Designing a minibinder against a DUF2533 protein

The target was a DUF2533 domain-containing protein from Bacillaceae.

Target sequence: MEEVHKAISRHSQGQHEEVRTFIQLDASREQKIEEAITKCENKQPFSVSKINEITIKMNTMAKKVNLPLRQSVTPEMVREFVEKKNNG

Starting binder sequence: MSEREEYEEIRKEILEQLIELEKKIEELKNKKEKSEEEIKNLSEEIKKIKKEIKERADRLKEISKSQGLSGAPDQYKKLAEILEKDIKN

Modelled complex:
């Protein structure tokens, strides 16, 4: 049965696939940030752990291609952002 | 109009442009037979998209200083550079 992709082709094309994955992870990370912000705005409990699980995956890939690393998101960052939005 | 709303809008535009950039580069890289006009048009589109990503990333960096978010803007510029390097192969 063919369940195996026809082998990861060659090395140079793997960099494009890693970049595509990185972009997808970035979009997912921003979605989780939005979820945490919405919960914080609604005075509901929120977590940054899922955001930072993605942050770790992104940073692992960033190291492979010598990209700058992403900062972890802290609950204080989320609260500060919501406070600025409400005051602004 | 808020900085958060502007940040999200610019971020979404950059991500869409990165996807478009990758598609254009793949198109240029994988087609063995391209007319001179096709090569020129793709190259100009790639150059324009890279410039727009750089400009948007610079704006995002200004906004993110006040938001305390990560240094994603520098990553976007480097991602565009990485994608472009594959064209020379």
């Amino acid at each position: 049965m063919e369940e195996v992709h026809k082998a990861i082709s060659r090395h140079s094309q793997g960099q494009h696939e890693e970049v595509r994955t990185f972009i997808q992870l970035d979009a997912s990370r921003e979605q989780k940030i939005e979820e945490a912000i919405t919960k914080c705005e609604n005075k509901q409990p929120f977590s940054v752990s899922k955001i930072n699980e993605i942050t770790i995956k992104m940073n692992t890939m960033a190291k492979k291609v010598n990209l700058p690393l992403r900062q972890s998101v802290t609950p204080e960052m989320v609260r500060e952002f919501v406070e600025k939005k409400n005051n602004g | 109009m808020s900085e958060r709303e502007e940040y999200e809008e610019i971020r979404k535009e950059i991500l869409e442009q990165l996807i478009e950039l990758e598609k254009k580069i793949e198109e240029l890289k994988n087609k063995k037979e391209k007319s001179e006009e096709e090569i020129k048009n793709l190259s100009e589109e790639i150059k324009k998209i890279k410039k727009e990503i750089k400009e948007r990333a610079d704006r995002l960096k200004e906004i993110s200083k006040s938001q305390g978010l990560s240094g994603a803007p520098d990553q976007y510029k480097k991602l565009a550079e990485i994608l472009e390097k594959d064209i020379k192969n």

All structures and outcomes here were computed rather than measured, so every statement about binding is a prediction drawn from a modelled interface.

Trial 1 made the binder mutations L69P and I82V, and predicted binding stayed about the same. Proline restricts the backbone of the loop at position 69, and valine shortens a side chain in helix 3. The model could place neither design on the target with confidence, so the starting sequence remained the baseline.

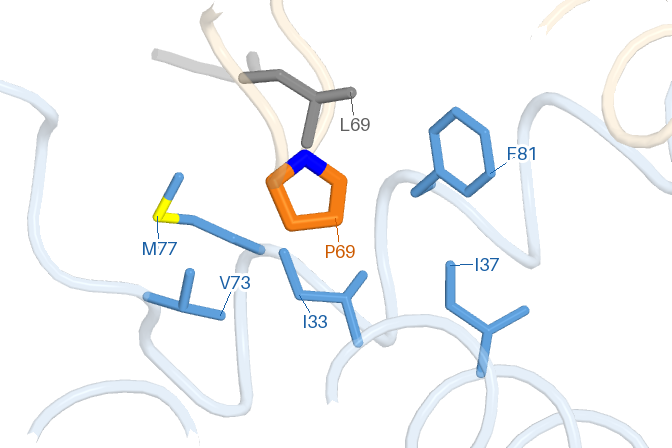
Binder mutation L69P with target I33, I37, V73, M77 and F81, showing the old side chain in gray, the new one in orange and the target residues in blue. These views use one predicted model apiece and draw its polar contacts as dashes; the discussion ignores those that don't recur across predictions.

Trial 2 combined D74S and D86N, leaving the design about as likely to bind, by the model. Both mutations replaced an acid in helix 3 with a neutral polar residue. Shedding that charge did not give the binder a reliable position, and the pair was dropped.

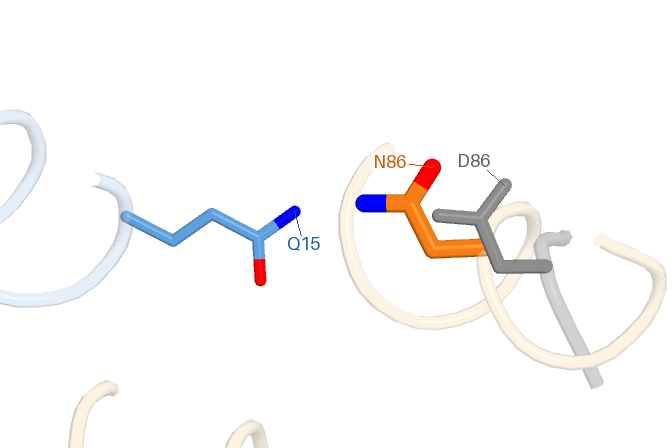
D86N beside target Q15, with the old binder overlaid on the new pose.

In trial 3, E22Y and Q75W made no real difference to predicted binding. They added large aromatic rings to helices 1 and 3. Such rings can bury a lot of surface, but the binder's placement stayed uncertain and neither was kept.

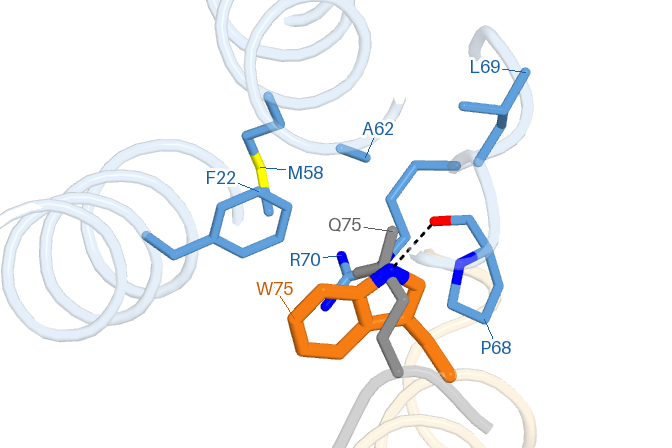
Q75W with target F22, M58, A62, P68, L69 and R70.

Trial 4 introduced R11L and E22Q, which were predicted to weaken binding. Helix 1 lost a positive charge at one site and a negative charge at the other. With no dependable placement before or after, contacts could not explain the decline. The baseline stood.

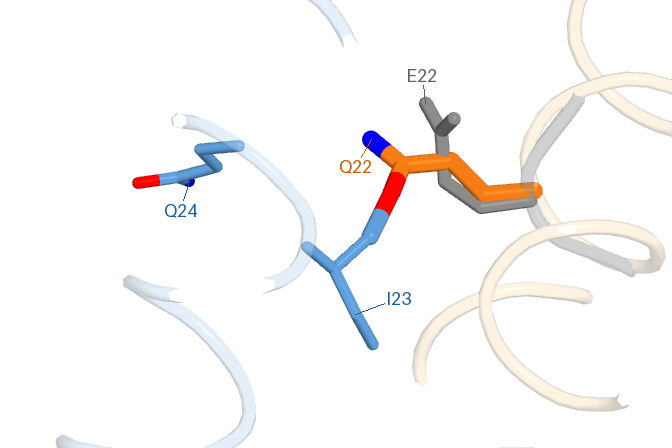
E22Q near target I23 and Q24, with the old binder overlaid on the new pose.

Trial 5 brought together L15E, Q67L and Q75E, and the prediction hardly moved. The mutations put acids into helices 1 and 3 and a hydrophobic side chain into helix 2. How the proteins might meet remained unresolved, and all three were set aside.

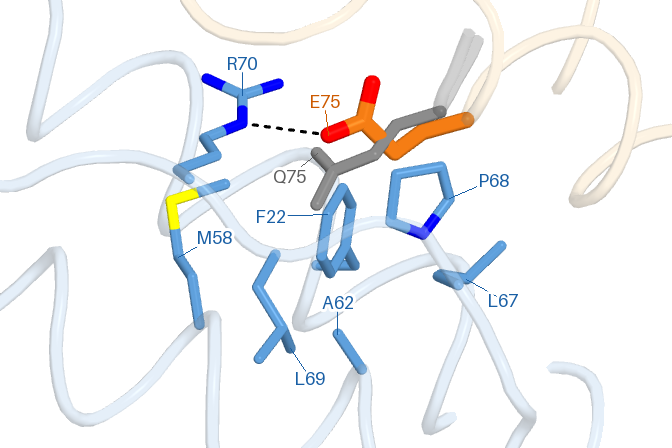
Q75E among target residues including F22, L67, P68 and R70.

Trial 6 tested D74E alone, with essentially no change in predicted binding. Glutamate kept the negative charge on helix 3 and extended it by one carbon. The model still offered no trustworthy arrangement, so aspartate stayed.

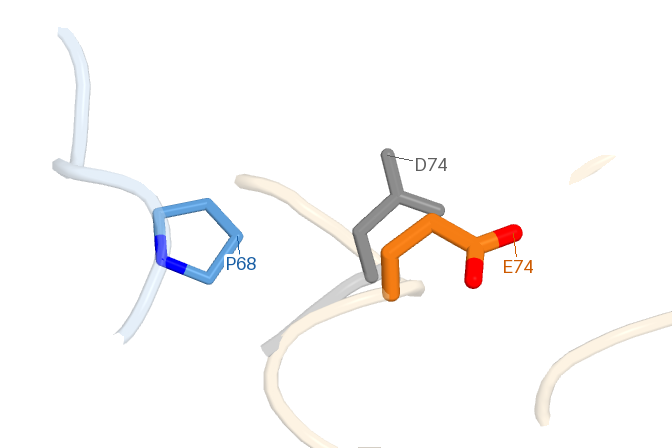
D74E beside target P68.

With Q75F in trial 7, the design was about as likely to bind as before, by the model. Trading a polar amide in helix 3 for a hydrophobic ring left the docking in doubt, and the baseline kept glutamine.

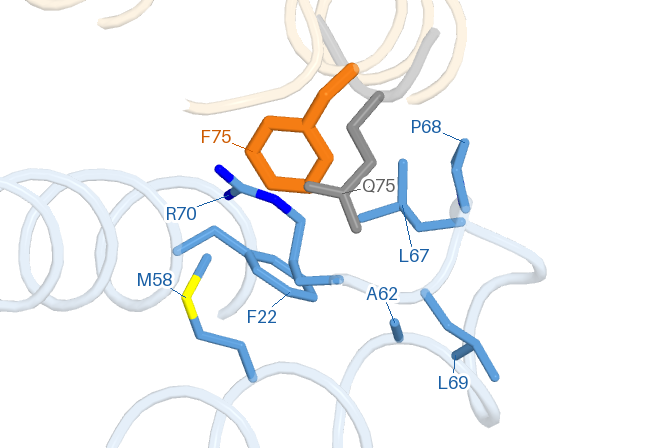
Q75F with target F22, M58, A62 and the stretch from L67 to R70.

Trial 8 paired E22Q with K78F, and predicted binding held level. An acid in helix 1 became neutral, while a lysine in helix 3 became aromatic. There were again no reliable contacts to compare, and neither mutation was carried forward.

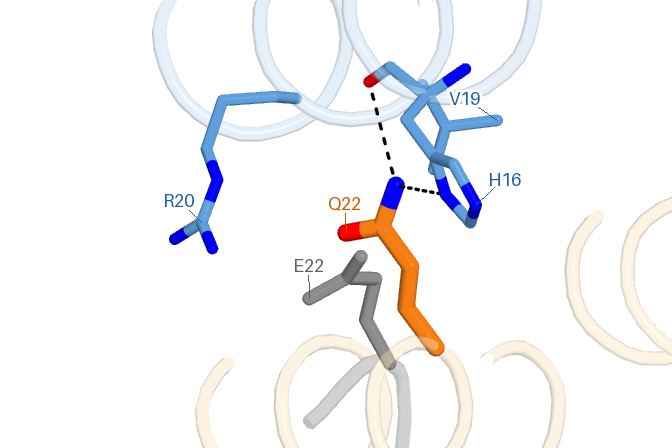
E22Q with target H16, V19 and R20.

Trial 9, Y76I, left the prediction much as it was. Isoleucine removed a ring and a hydroxyl from helix 3, and it was not adopted. Because neither design docked convincingly, the tie said little about what tyrosine might contribute to a formed interface.

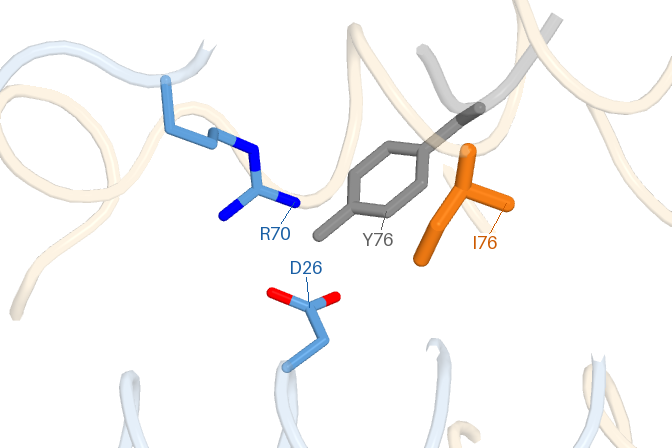
Y76I with target D26 and R70.

Trial 10 made E8Q and I19L, and the design became far more likely to bind, by the model. The binder now had a well-defined position. On its first helix, Q8 formed hydrogen bonds to target E30 and E34, and L19 rested against target I23.

The original glutamate at position 8 would probably have been repelled by those target acids, whereas glutamine is similar in size, uncharged and able to donate hydrogen bonds. Leucine favors helices more than isoleucine does and may also have fitted better against target I23. The trial did not separate these effects. Both mutations entered the baseline.

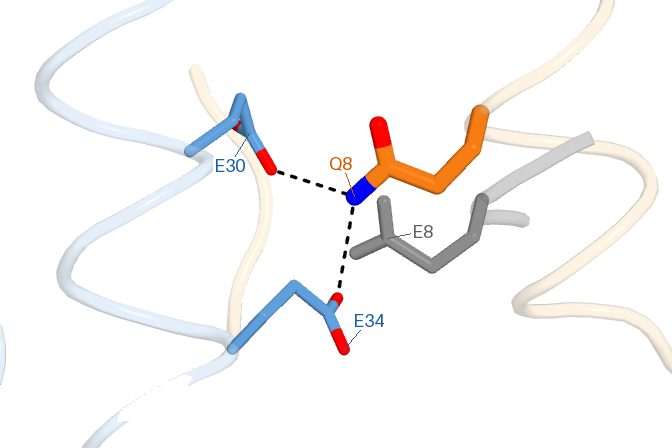
E8Q with target E30 and E34.

In trial 11, with L15F and I82L, the modelled interface deteriorated. In helix 1, L15 had lain against target I23 and D26, but phenylalanine kept only I23. In helix 3, I82 had met target V65 and L67, but leucine kept only V65. Binder L79 picked up contact with target L67, while binder Y7 lost its hydrogen bond to target E30. Both replacements were still hydrophobic, which suggests that shape mattered at one or both sites. The pair was discarded.

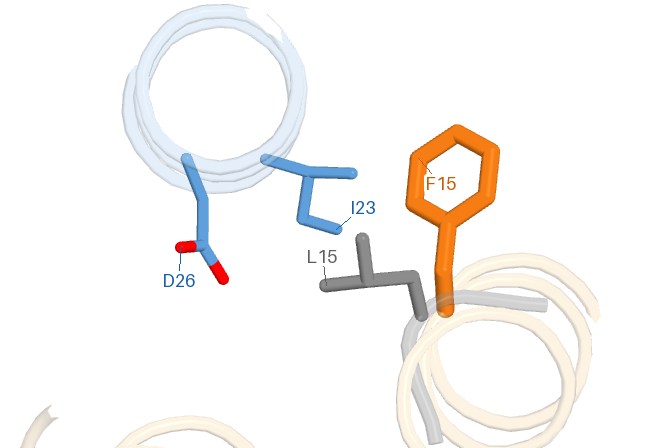
L15F with target I23 and D26.

Trial 12 tried E22I with D74Y, and predicted binding was about unchanged. In helix 1, E22 had touched and hydrogen-bonded to target H16. Isoleucine gave up that bond but spread its contact across target H16, V19 and R20. Nearby, binder I25 reached target H16 and binder E26 formed a salt bridge with target R20. Binder Q8 also settled against target E30.

On the other side of the balance, Y74 in helix 3 only grazed target P68, where aspartate had sat closely. Binder Y7 lost its hydrogen bond to target E30, and binder R11 its salt bridge to target D26. Gains and losses may have cancelled, and the baseline did not change.

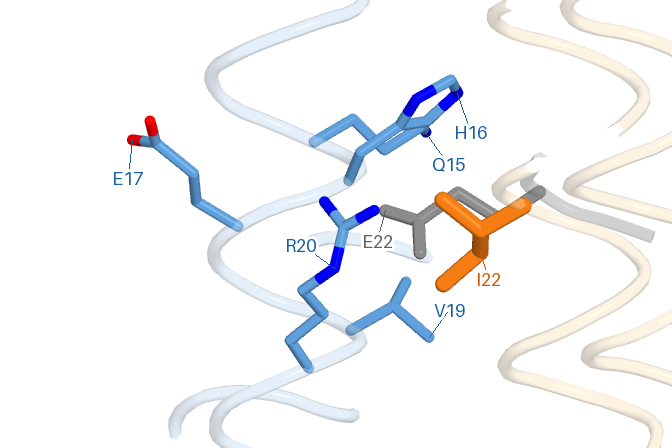
E22I with target Q15, H16, E17, V19 and R20.

Trial 13 combined R4F and L79I, which were predicted to weaken binding sharply. Near the start of helix 1, R4 had formed salt bridges with target E30 and E34 while leaning on target F81. Phenylalanine preserved the F81 contact but could not pair with the acids, and the hydrogen bond from binder Y7 to target E30 also disappeared.

Packing actually spread. In helix 3, I79 reached target V19 and L67 as well as F22, and binder L18, L69 and L83 gained contacts with target I23, I33 and H16, respectively. The likeliest reading is that this could not replace the lost charge pairing, although a cost from L79I could not be excluded. Neither mutation was kept.

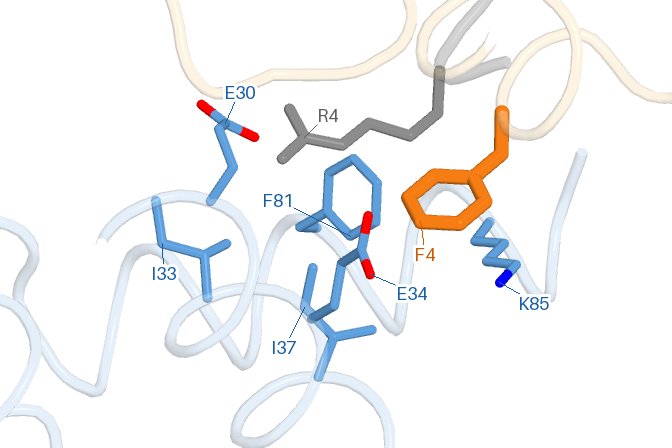
R4F with target E30, I33, E34, I37, F81 and K85.

Trial 14 introduced L69I and D86N, and the modelled interface improved. In the binder's loop, L69 had touched target I37, M77 and F81. Isoleucine held those and added I33 and V73, so its branching may have suited this hydrophobic patch better. Its neighbor S70 gained hydrogen bonds to target R29 and the backbone of target Q71.

In helix 3, D86 had only brushed target Q15, whereas asparagine hydrogen-bonded to it. D86N had been part of the neutral pair in trial 2, but that binder had no settled position. Either mutation could have contributed here, and both joined the baseline.

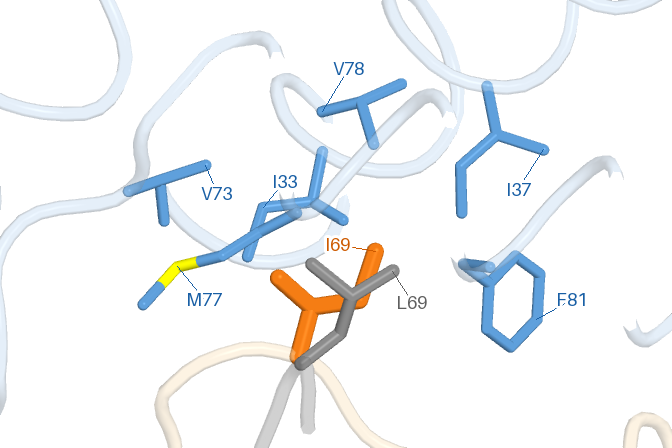
L69I with target I33, I37, V73, M77, V78 and F81.

Trial 15 made E22I on its own, and it was predicted to strengthen binding. In this baseline, E22 lay against target H16 and formed a salt bridge with target R20. Isoleucine covered target H16, V19 and R20, while binder E26, a turn along helix 1, took over the salt bridge. The binder thus appeared to gain hydrophobic contact without sacrificing the charge pair.

This hinted that D74Y had masked a benefit in trial 12, though the baseline had also changed in between. E22I was carried forward.

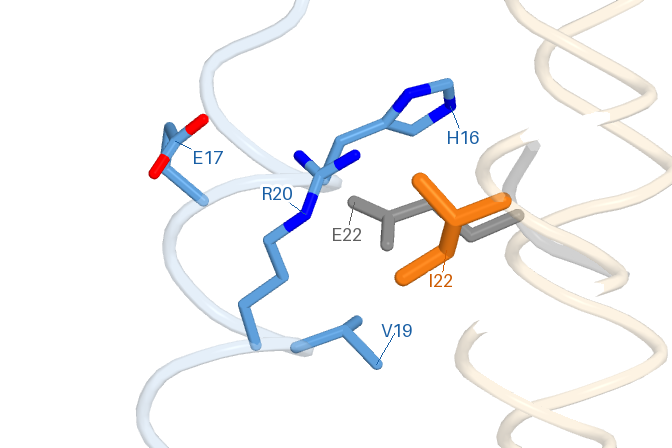
E22I with target H16, E17, V19 and R20.

In trial 16, K29W, N30Y and A72V made the design more likely to bind, by the model. Toward the end of helix 1, neither K29 nor N30 had held any lasting contact with the target. Tryptophan now laid its broad ring system against target I8, S12 and H16, while Y30 merely skimmed target H5. In the binder's loop, A72 had been at the fringe of target P68, L69 and R70, and the larger valine made firmer contact with P68 and R70.

Elsewhere, binder Y7 gained a hydrogen bond to target E30, and binder Q75 met target L67. Binder I69 exchanged target I37 and V73 for V78, and binder S70 lost its backbone hydrogen bond to target R29. New packing by W29 and V72 was the most plausible source of the gain. All three mutations went into the baseline.

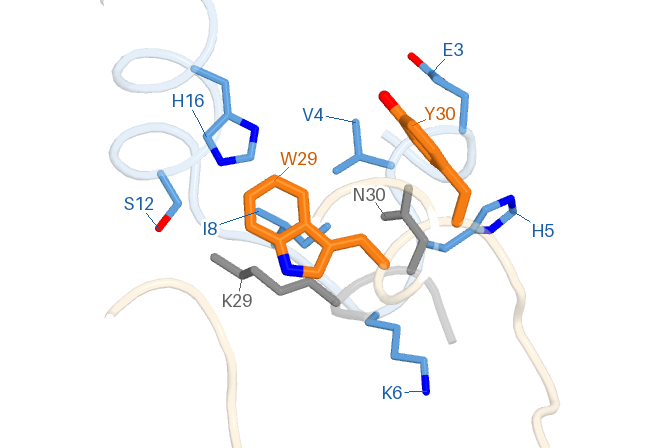
K29W and N30Y with target residues including H5, I8, S12 and H16.

With W29K and Q75F in trial 17, the modelled interface deteriorated greatly. Lysine at position 29 offered a hydrogen bond to target S12 in place of tryptophan's broad contact with target I8, S12 and H16. In helix 3, Q75 had nestled against target F22, L67 and R70 while hydrogen-bonding to R70 and the backbone of P68. Phenylalanine retained the packing but had no polar group for those bonds.

Binder I69 and I82 gained contacts with target V73 and L67, respectively. However, binder K78 parted from target L67, binder L79 from target F22, and binder N86 lost a hydrogen bond to target H16. Both mutations could have done harm, and both were rejected.

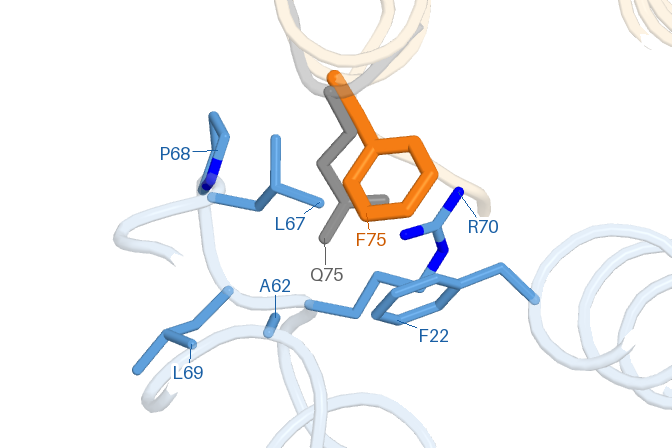
Q75F with target F22, A62, L67, P68, L69 and R70.

Trial 18 paired G71A with Q75F, leaving the design less likely to bind, by the model. In the binder's loop, G71 had made glancing contact with target R29, E30 and R70, and alanine brushed only R70. F75 added contact with target M58 but again lacked glutamine's hydrogen bonds. Binder Y7 and Y76 also lost theirs, to target E30 and R70. Binder S70 gained a bond to target E30, binder L79 reached target V19, and binder I82 traded target V65 for Q15.

Q75F had now featured in two declines, suggesting that the amide mattered once the binder had a defined position, which it lacked in trial 7. The steeper fall in trial 17 would fit an added cost from losing W29, although neither trial isolated a mutation. The baseline was retained.

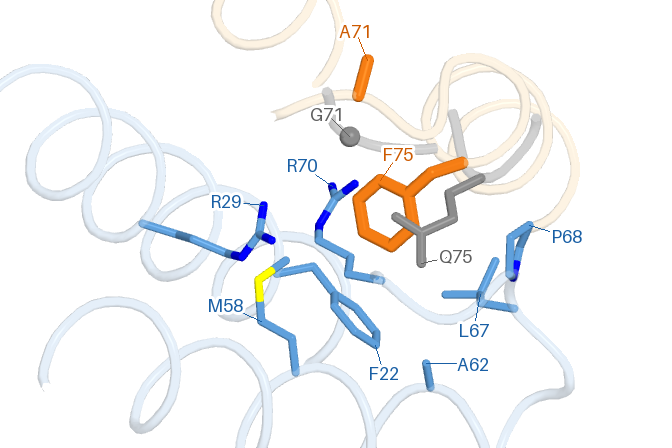
Q75F and G71A with target residues including F22, R29, M58, L67, P68 and R70.

Trial 19 made the reversion Y30N, and predicted binding stayed about level. The tyrosine in helix 1 had scarcely reached target H5, and asparagine made no persistent contact. Binder W29 shifted from target I8 to Q13. Y30 therefore seemed to have contributed little in trial 16, pointing to K29W, A72V or both. The baseline kept the tyrosine.

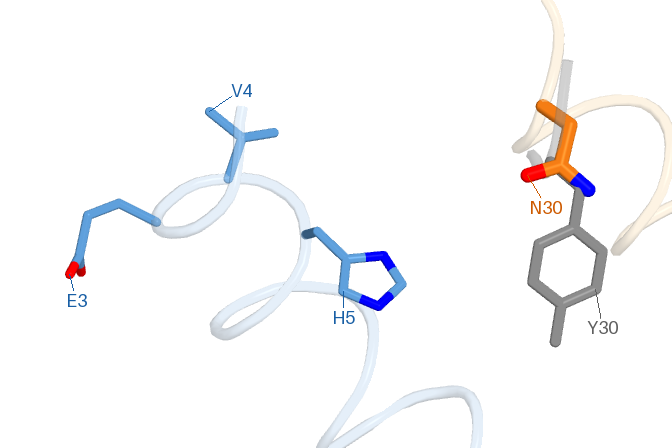
Y30N with target E3, V4 and H5.

The best design overall was the one from trial 16, carrying E8Q, I19L, E22I, K29W, N30Y, L69I, A72V and D86N. By the model, it was far more likely to bind than the starting sequence, and its interface was predicted with confidence.

Final binder sequence: MSEREEYQEIRKEILEQLLELIKKIEELWYKKEKSEEEIKNLSEEIKKIKKEIKERADRLKEISKSQGISGVPDQYKKLAEILEKNIKN

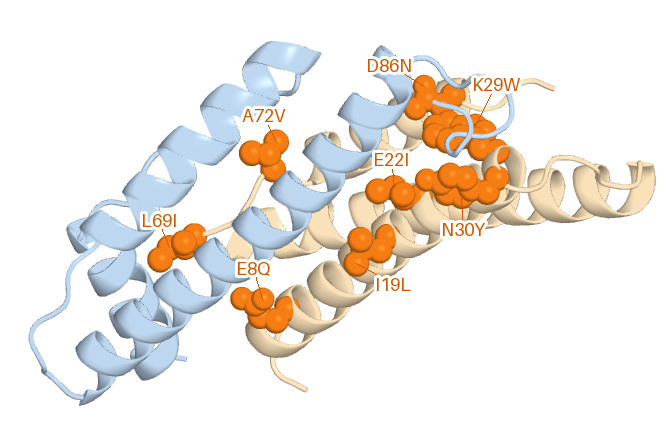
The whole final complex, with the target in pale blue, the binder in pale orange and the side chains that differ from the start as orange spheres.

Against this target, the predictions favored a first helix that met the acidic patch of target D26, E30 and E34 with positive charges and hydrogen-bond donors: arginine at binder positions 4 and 11, tyrosine at 7 and glutamine at 8. Further along, they favored aliphatic side chains, with binder L15 and L19 against target I23, and binder I22 across target H16, V19 and R20. Binder E26 supplied the counter-charge for target R20, while binder I25 and the large aromatic W29 extended the packing around target H16. Of the gains, only that from E22I was traced to a single mutation.

In the binder's loop, branched hydrophobic residues were favored, with I69 against target I33, M77, V78 and F81, and V72 against target P68 and R70. Helix 3 contributed side chains that could both pack and hydrogen-bond, notably Q75 and Y76 near target F22 and R70. Binder K78, L79, I82 and L83 covered the surface formed by target V19, F22, V65 and L67, and a neutral amide at binder position 86 bonded to target Q15 and H16.

The predictions argued against an acid at binder position 8, and against giving up the polar contacts of R4 or Q75 for a plain hydrophobic ring. Removing W29 or reshaping L15 and I82 also looked unfavorable, though all these warnings came from paired mutations. Added hydrophobic contact tended to help in the model when the main salt bridges and hydrogen bonds around it were preserved.